Designing a minibinder against the tRNA-binding domain of phenylalanine-tRNA ligase

The starting design is a 76-residue minibinder that rests a long loop and its second helix on the target, the tRNA-binding domain of the phenylalanine-tRNA ligase beta subunit from Chlamydia abortus.

Target sequence: SSSFSSIITAKIIQTLPHPNADKLVVATLFDGKQEHQVVCGAPNCRPDIIVPLALPGAKLHDHEGNPYTIKKSKLRGIESQGMCCGADELGFSHLQKTERGLFEFPANTPLGESAC

Starting design: MEEELVESLRRDGPQGRFRFENLVIEYRLMDDDRVEFRVREGRRSRLLKSVPAADYTEERLDELFDEIFLEVIEEQ

Computed backbone of the complex, before any changes:
């Protein structure tokens, strides 16, 4: 889909416990140029993996073809500057080796480039 | 302000979208101008709450989303 232009590769460089939600972390991601703070609930959200980051304004479609737009949000008091994606968000379900969590790119993937 | 909210929701699609494990929690304006809060796992979805858009501002919907997603993730 042509709607994937604002989804970029980014490395998780730090995770901290979410102060107000035990099952969430506050992740810092680096896209090769700048850092982004994102609240994340995926089981594989951990430092040093490279994941798809949908920035605010990214236009995506779900499995049913329904459009949606990523926005900056506040989740239990913590600002989230986008969404870390799984394979489903990218249309990569046929490539996903695990059925859970974030899509992990190879460790040598260049940062800040289109994840689609 | 209901008209501005409805136009914004129709333009932008589902809002408050959040991935927790294999679940996606979101809210979306329906054709009857109600906002539905849903949890989705793959192609399956479950309605959590439906409210009239006319009774809410965007900020109030985001606050409601925050309460709903916390309940969902704590149930896991």
């Amino acid at each position: 889909s042509s709607s994937f232009s604002s989804i970029i590769t980014a490395k998780i460089i730090q995770t901290l416990p979410h102060p107000n939600a035990d099952k969430l972390v506050v992740a810092t991601l680096f896209d090769g140029k700048q850092e982004h703070q994102v609240v994340c609930g995926a089981p594989n959200c951990r430092p040093d993996i490279i994941v798809p980051l949908a920035l605010p304004g990214a236009k995506l479609h779900d499995h049913e073809g329904n459009p949606y737009t990523i926005k900056k949000s506040k989740l239990r008091g913590i600002e989230s500057q986008g969404m870390c994606c799984g394979a489903d968000e990218l249309g990569f379900s046929h490539l996903q080796k695990t059925e859970r969590g974030l899509f992990e790119f190879p460790a040598n993937t260049p940062l800040g480039e289109s994840a689609c | 302000m209901e008209e501005e909210l409805v136009e914004s929701l129709r333009r932008d699609g589902p809002q408050g979208r959040f991935r927790f494990e294999n679940l996606v929690i979101e809210y979306r304006l329906m054709d009857d101008d109600r906002v539905e809060f849903r949890v989705r796992e793959g192609r399956r979805s479950r309605l959590l709450k439906s409210v009239p858009a006319a009774d809410y501002t965007e900020e109030r919907l985001d606050e409601l989303f925050d309460e709903i997603f916390l309940e969902v993730i704590e149930e896991q």

In the binder's loop, F18 lies on a hydrophobic patch made of target L24, V39, C40 and L75, with F20 nearby. Binder R19 and E21 form salt bridges with target E89 and R100, respectively, and the second helix covers target L75 and R76. All structures and outcomes here are computed predictions, not measurements. Each mutant is made from and compared with the working design, the best one so far.

1. Binder D12 hydrogen-bonds through its backbone to target T69, and F20 rests on target K23, L24 and G41. What happens with D to A at position 12 and F to L at position 20? Result: the mutant scores far below the working design and cannot be placed reliably on the target. Leucine may cover the site less well than a flat ring, but either mutation could be responsible.

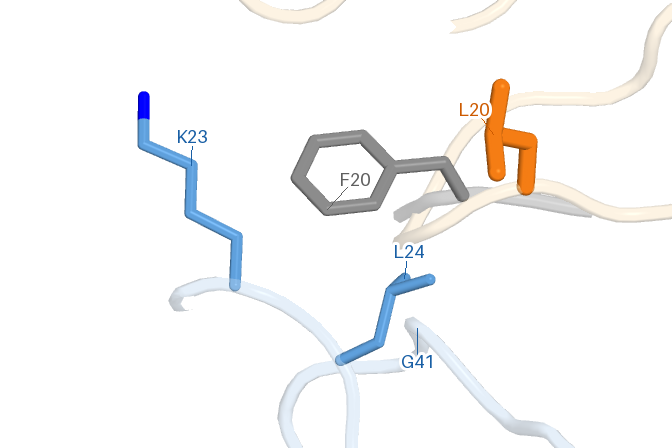
F to L at position 20, overlaid on the earlier pose near target K23, L24 and G41, with the old side chain gray, the new one orange and target residues blue. Only one of the repeated predictions is pictured each time, with dashes for its possible hydrogen bonds; the text counts only contacts that most of the models share.

2. Binder D66 forms a salt bridge with target R76 and hydrogen-bonds to its backbone. What does D to F at position 66 do, together with D to E at position 12, next to target T69? Result: binding is predicted to be much weaker, with no dependable pose. Phenylalanine can make neither polar bond, which may account for part of the drop.

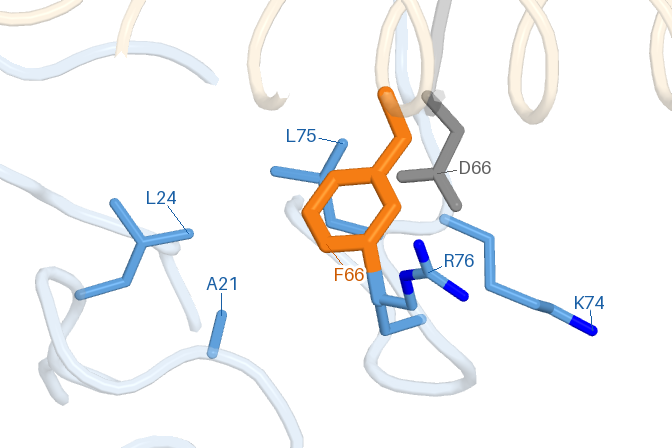
D to F at position 66, with target A21, L24, K74, L75 and R76.

3. Binder F18 fills the hydrophobic patch, and L70 leans on target R76. How do F to T at position 18 and L to A at position 70 fare? Result: the mutant scores below the working design, and its placement is uncertain. Both side chains shrink, so they probably bury less nonpolar surface.

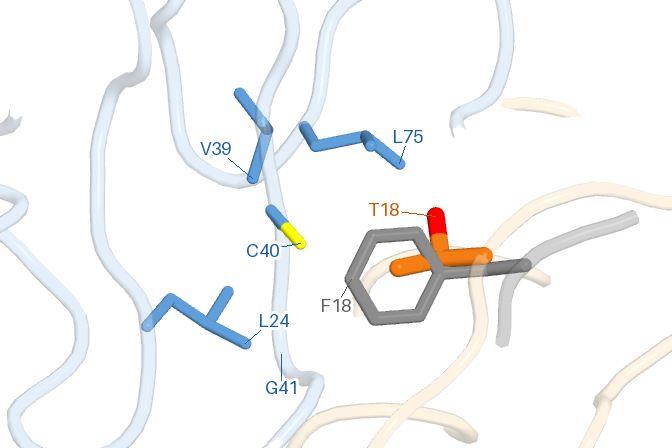
F to T at position 18, overlaid on the earlier pose near target L24, V39, C40 and L75.

4. Binder G16 only grazes target K71, and V51, in the third strand, has no lasting target contact. What follows from G to V at position 16 and V to I at position 51? Result: this mutant is predicted to bind more tightly and becomes the working design. The pose shifts, and V16 nestles against target Y68 and I70 while pairing its backbone with those of target T69 and K71. Binder P14 takes over from D12 in bonding to the backbone of target T69. Since I51 makes no steady contact, V16 is the likelier cause, perhaps because its branched side chain favors an extended backbone suited to such pairing.

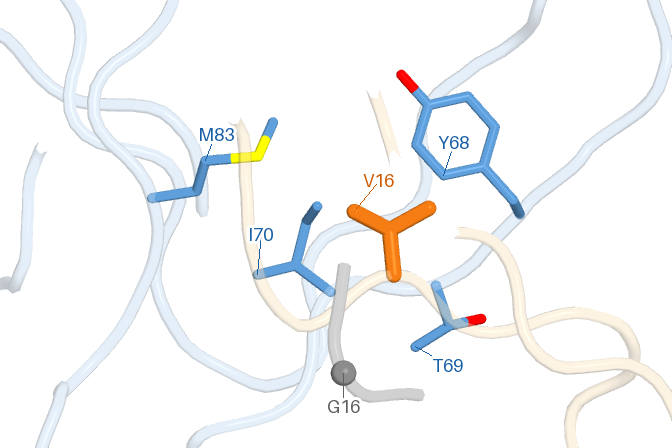
G to V at position 16, with the old binder overlaid on the new pose near target Y68, T69, I70 and M83.

5. Binder S8 brushes target K71, and R43 lies against target H63. What comes of S to T at position 8 and R to A at position 43? Result: the mutant scores about level with the working design, which is kept. T8 and A43 touch the same partners, though a few contacts elsewhere disappear. The long arginine side chain seems dispensable here.

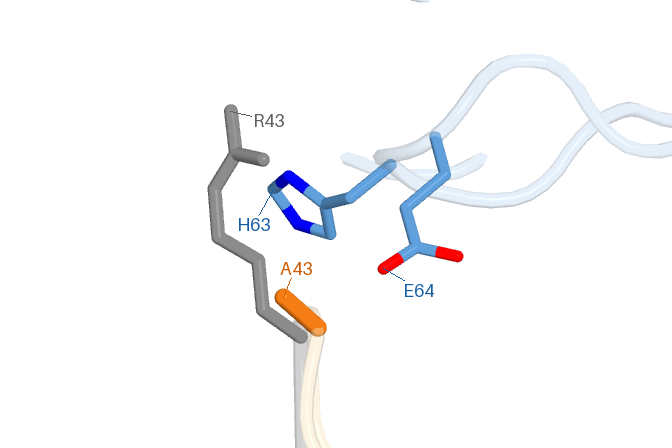
R to A at position 43, with target H63 and E64.

6. Binder Q15 touches target K71, and R40, in the second strand, touches target D62. What is the effect of Q to L at position 15 and R to M at position 40? Result: predicted binding is far weaker, and no clear pose emerges. Both mutations put nonpolar groups beside charged target residues, a plausible cost.

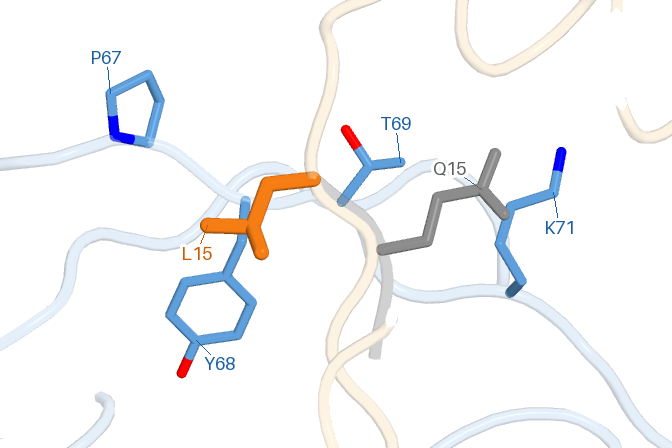
Q to L at position 15, overlaid on the earlier pose near target P67, Y68, T69 and K71.

7. Binder Q15, N22 and I73 touch target K71, R100 and K23, respectively, while E26 skims target Y68. What if Q to L at position 15 joins N to Q at position 22, E to R at position 26 and I to V at position 73? Result: the mutant scores far below the working design, without a trustworthy pose. L15 is shared with the previous mutant, which makes it a suspect but does not isolate it.

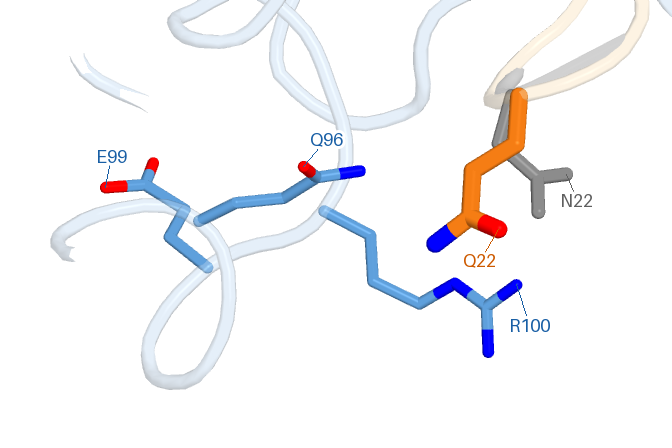
N to Q at position 22, with target Q96, E99 and R100.

8. Binder D12 now contacts target T69 and forms a salt bridge with target K71, while F20 still covers target K23, L24 and G41. How does the design respond to D to Q at position 12 and F to E at position 20? Result: it is predicted to bind much more weakly, and its position is unresolved. Glutamate could in principle pair with target K23, but losing the ring, the charge at position 12, or both may cost more.

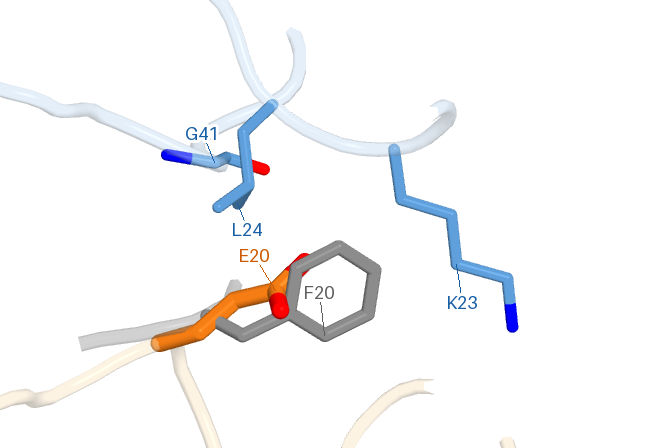
F to E at position 20, with target K23, L24 and G41.

9. Binder E21 pairs its backbone with target G41 and its charge with target R100, and F65 sits on target L75 and R76. What do E to D at position 21 and F to Y at position 65 bring? Result: the mutant scores below the working design. D21 keeps the salt bridge but loses the backbone bond, and Y65 keeps only target L75. The shorter acid may pull the loop out of place to reach its partner.

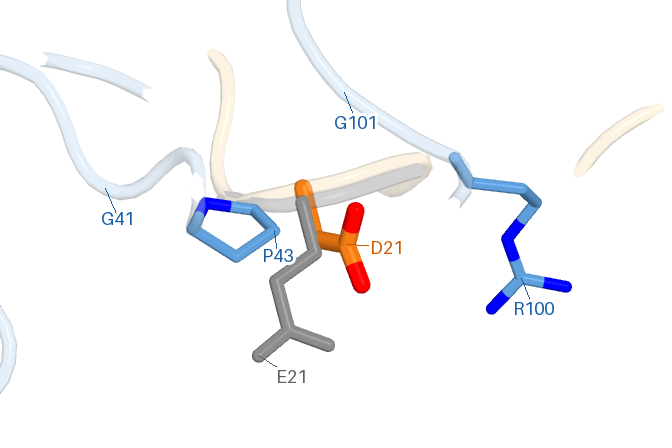
E to D at position 21, with target G41, P43, R100 and G101.

10. Binder R17 lies along target K71 and S73, with hydrogen bonds to target K72 and S73, and R40 meets target D62. What about R to I at position 17 and R to H at position 40? Result: weaker binding is predicted. I17 retains the packing without the hydrogen bonds, and H40 has no steady contact. The reach or charge of either arginine may be what is missed.

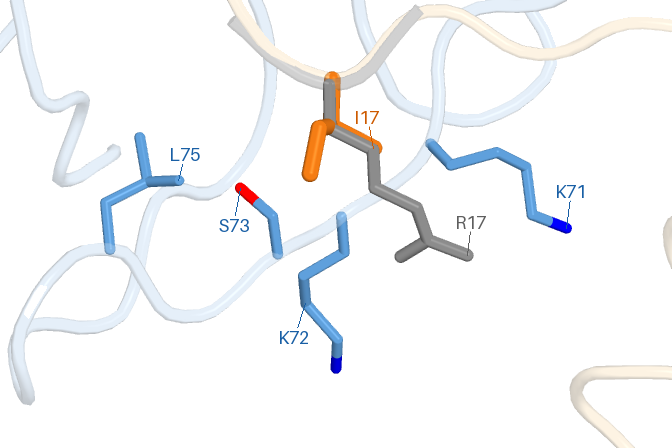
R to I at position 17, with target K71, K72, S73 and L75.

11. Binder F20 covers target K23, L24 and G41, and D66 pairs with target R76. Binder G42 and D62 just reach target H63 and K74, respectively. Where do F to H at position 20, G to S at position 42, D to E at position 62 and D to W at position 66 lead? Result: the mutant scores below the working design. H20 hydrogen-bonds to target G41 but leaves target K23 and L24. S42 changes little, E62 rests on target K74, and W66 spreads over target N20, A21 and R76. The new contacts apparently do not repay the lost packing and salt bridge.

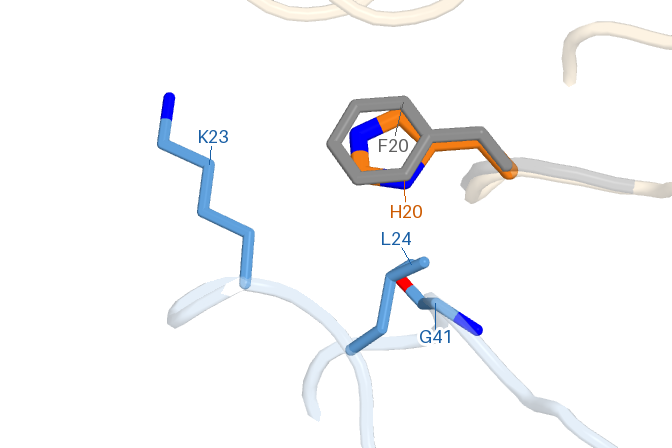
F to H at position 20, with target K23, L24 and G41.

12. Binder F20 spans target K23, L24 and G41, while E26 hardly reaches target Y68. What happens when F to L at position 20 comes with E to D at position 26? Result: the mutant is predicted to bind more weakly. L20 touches only target G41, D26 has no stable partner, and binder F18, R19 and F65 each lose some packing. This suggests that the ring at position 20 helps seat its neighbors, although D26 may contribute.

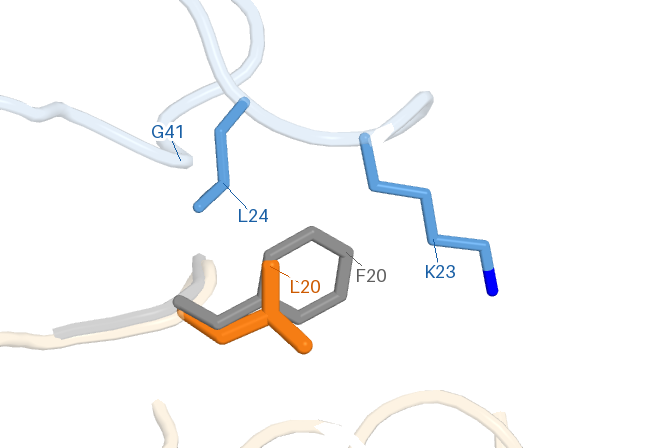
F to L at position 20, with target K23, L24 and G41.

13. Binder V24 grazes target E89, and I73 both touches target K23 and bonds to it through the backbone. How do V to I at position 24 and I to V at position 73 compare? Result: predicted binding is essentially unchanged, and the working design stays. I24 reaches target Y68, and V73 preserves both interactions, so these sites seem to tolerate similar branched side chains.

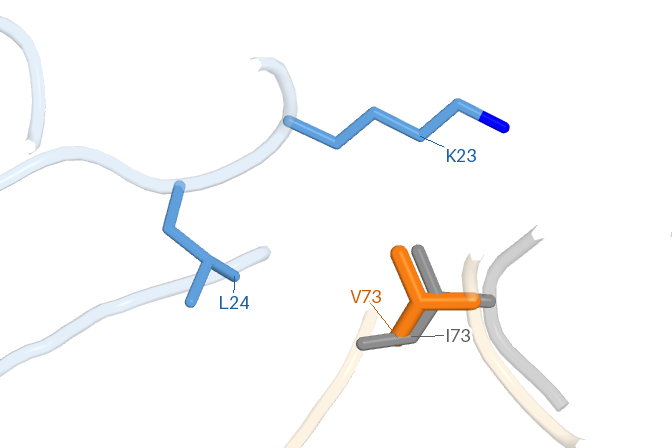
I to V at position 73, with target K23 and L24.

14. Binder R17 runs along target K71 to S73. Binder R19 touches target M83, pairs with target E89 and bonds to the backbone of target G101. What follows from R to Q at position 17 and R to Q at position 19? Result: the mutant scores below the working design. Q17 loses the bond to target K72, and Q19 keeps only target M83. Neutral glutamine cannot replace the salt bridge to target E89, a likely cost even though binder R40 gains one with target D62.

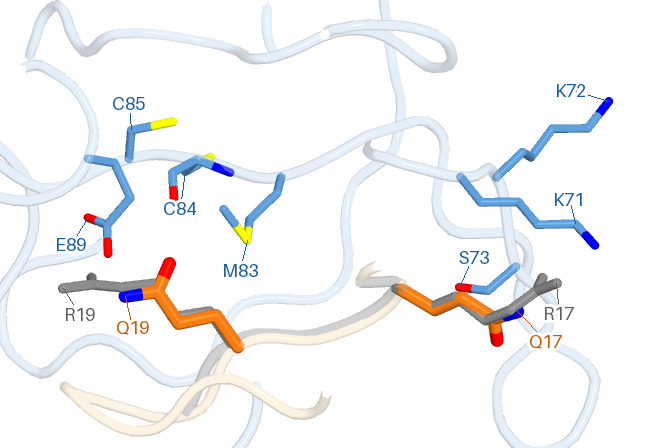
R to Q at positions 17 and 19, with target K71, K72, S73, M83 and E89.

15. Binder P14 and V16 pair with the target backbone around T69, and V16 also fits against target Y68 and I70. What do P to L at position 14 and V to Y at position 16 do? Result: binding is predicted to weaken. Their backbone bonds survive and both touch target Y68, but Y16 misses target I70, and binder E21 loses its bond to target G41. The extra bulk may unseat the loop.

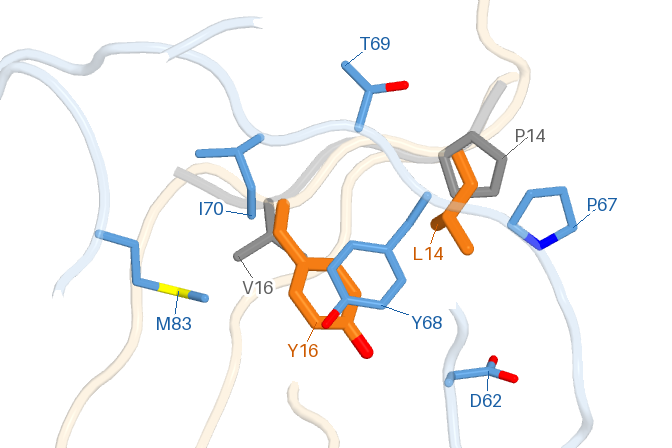
P to L at position 14 and V to Y at position 16, with target Y68, T69, I70 and M83.

16. Binder D12 contacts target T69 and K71, and D66 has its salt bridge with target R76. What comes of D to S at position 12 and D to E at position 66? Result: the mutant scores far above the working design and replaces it. S12 only brushes target T69, while E66 lies across target L75 and R76 and hydrogen-bonds to the backbone of the latter. Binder R19 and N22 gain bonds to the backbones of target G41 and G101, while R17 loses its hydrogen bonds. Neither original salt bridge remains, so the gain may reflect glutamate's longer reach, a better-seated loop with small serine nearby, or both.

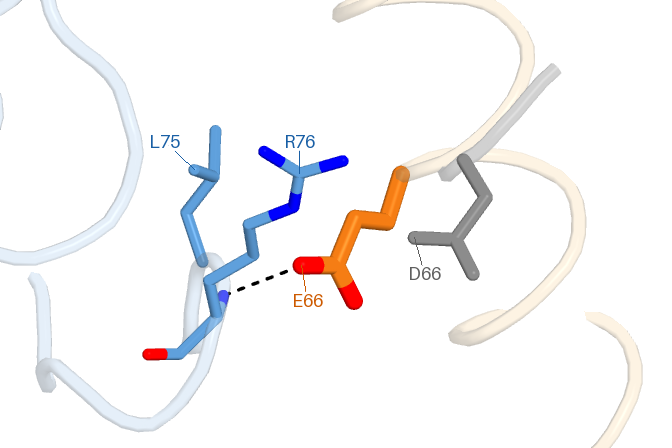
D to E at position 66, with the old binder overlaid on the new pose near target L75 and R76.

17. Binder Q15 touches target K71, F20 touches target K23 and G41, and S8 and A54 have no steady partners. What is the effect of S to R at position 8, Q to E at position 15, F to Y at position 20 and A to E at position 54? Result: tighter binding is predicted, and all four mutations enter the working design. E15 and Y20 keep the old contacts, E54 makes none, and R8 sits near the like charge of target K71. E15 may complement that lysine, but the contacts do not clearly explain the gain.

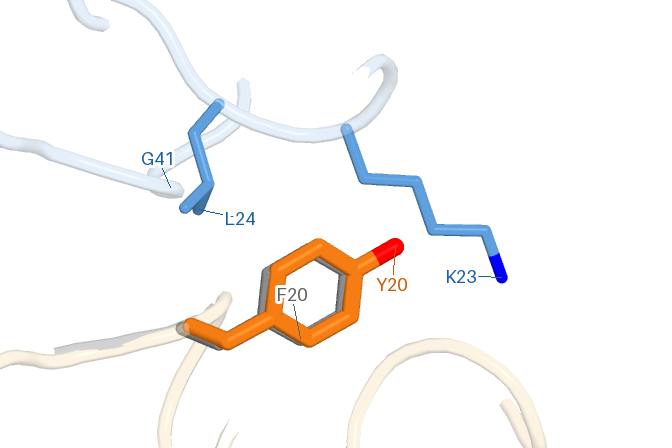
F to Y at position 20, with target K23, L24 and G41.

18. Binder F18 now sits among target V39, S73, L75 and S80, and E74 skims target K23. How do F to Y at position 18 and E to Q at position 74 fare? Result: the mutant scores about the same and is not carried forward. Y18 adds hydrogen bonds to target S73 and the backbones of target K74 and L75, while Q74 stays peripheral. Those bonds may only repay the cost of removing the hydroxyl from water.

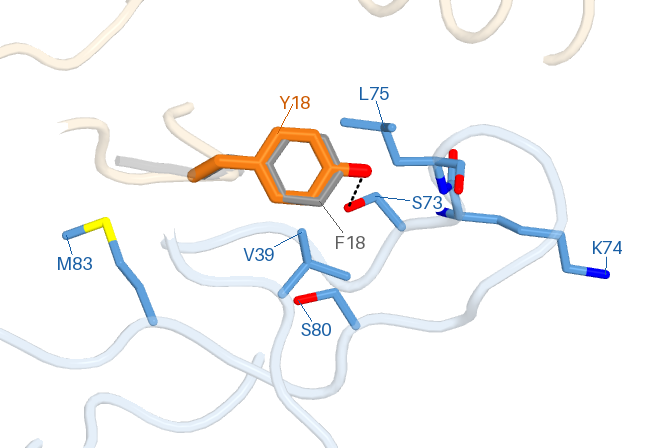
F to Y at position 18, with target V39, S73, K74, L75 and S80.

19. Binder V16 fits against target Y68, I70 and M83, and R17 against target K71 and S73. Binder E26 lies near the like charge of target D62, and F69 covers target L24 and L75. What happens with V to N at position 16, R to H at position 17, E to L at position 26 and F to Y at position 69? Result: the mutant is predicted to bind far more weakly and has no reliable pose. Polar asparagine in a hydrophobic site is one plausible cause among the four.

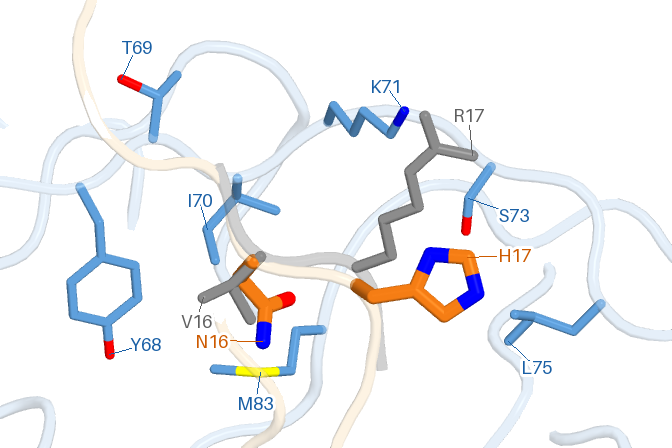
V to N at position 16 and R to H at position 17, with target Y68, I70, K71, S73 and M83.

The best design overall is mutant 17, which scores far above the start and has a confidently predicted interface. It carries the new residues R8, S12, E15, V16, Y20, I51, E54 and E66.

Final design: MEEELVERLRRSGPEVRFRYENLVIEYRLMDDDRVEFRVREGRRSRLLKSIPAEDYTEERLDELFEEIFLEVIEEQ

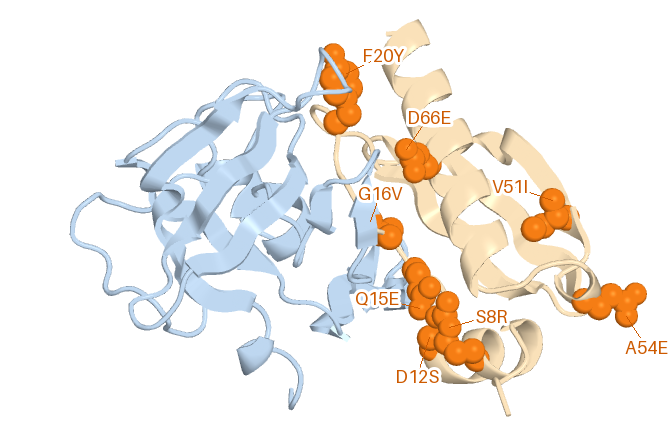
The whole final complex, with the target pale blue, the binder pale orange and side chains that differ from the start as orange spheres.

The predictions favor a binder whose loop, from position 14 to 22, bonds to the target backbone at T69, K71 and G41. Because mutations always come in groups, individual preferences remain inferences. Position 16 appears to want a compact hydrophobic residue such as valine against target Y68, I70 and M83. Phenylalanine or tyrosine suits both position 18, on target V39 and L75, and position 20, on target K23 and G41. Arginine is favored at positions 17 and 19, the latter facing target E89, and glutamate at position 21, facing target R100. Just before the loop, serine is the favored choice at position 12.

On the second helix, the predictions favor glutamate at position 66, reaching the backbone of target R76, and hydrophobic residues at positions 69, 70 and 73 over target L24, L75 and R76. They disfavor designs that shrink the loop's aromatic rings, shorten or neutralize its charged side chains, put a bulky or polar residue at position 16, or place leucine at position 15 or an aromatic ring at position 66.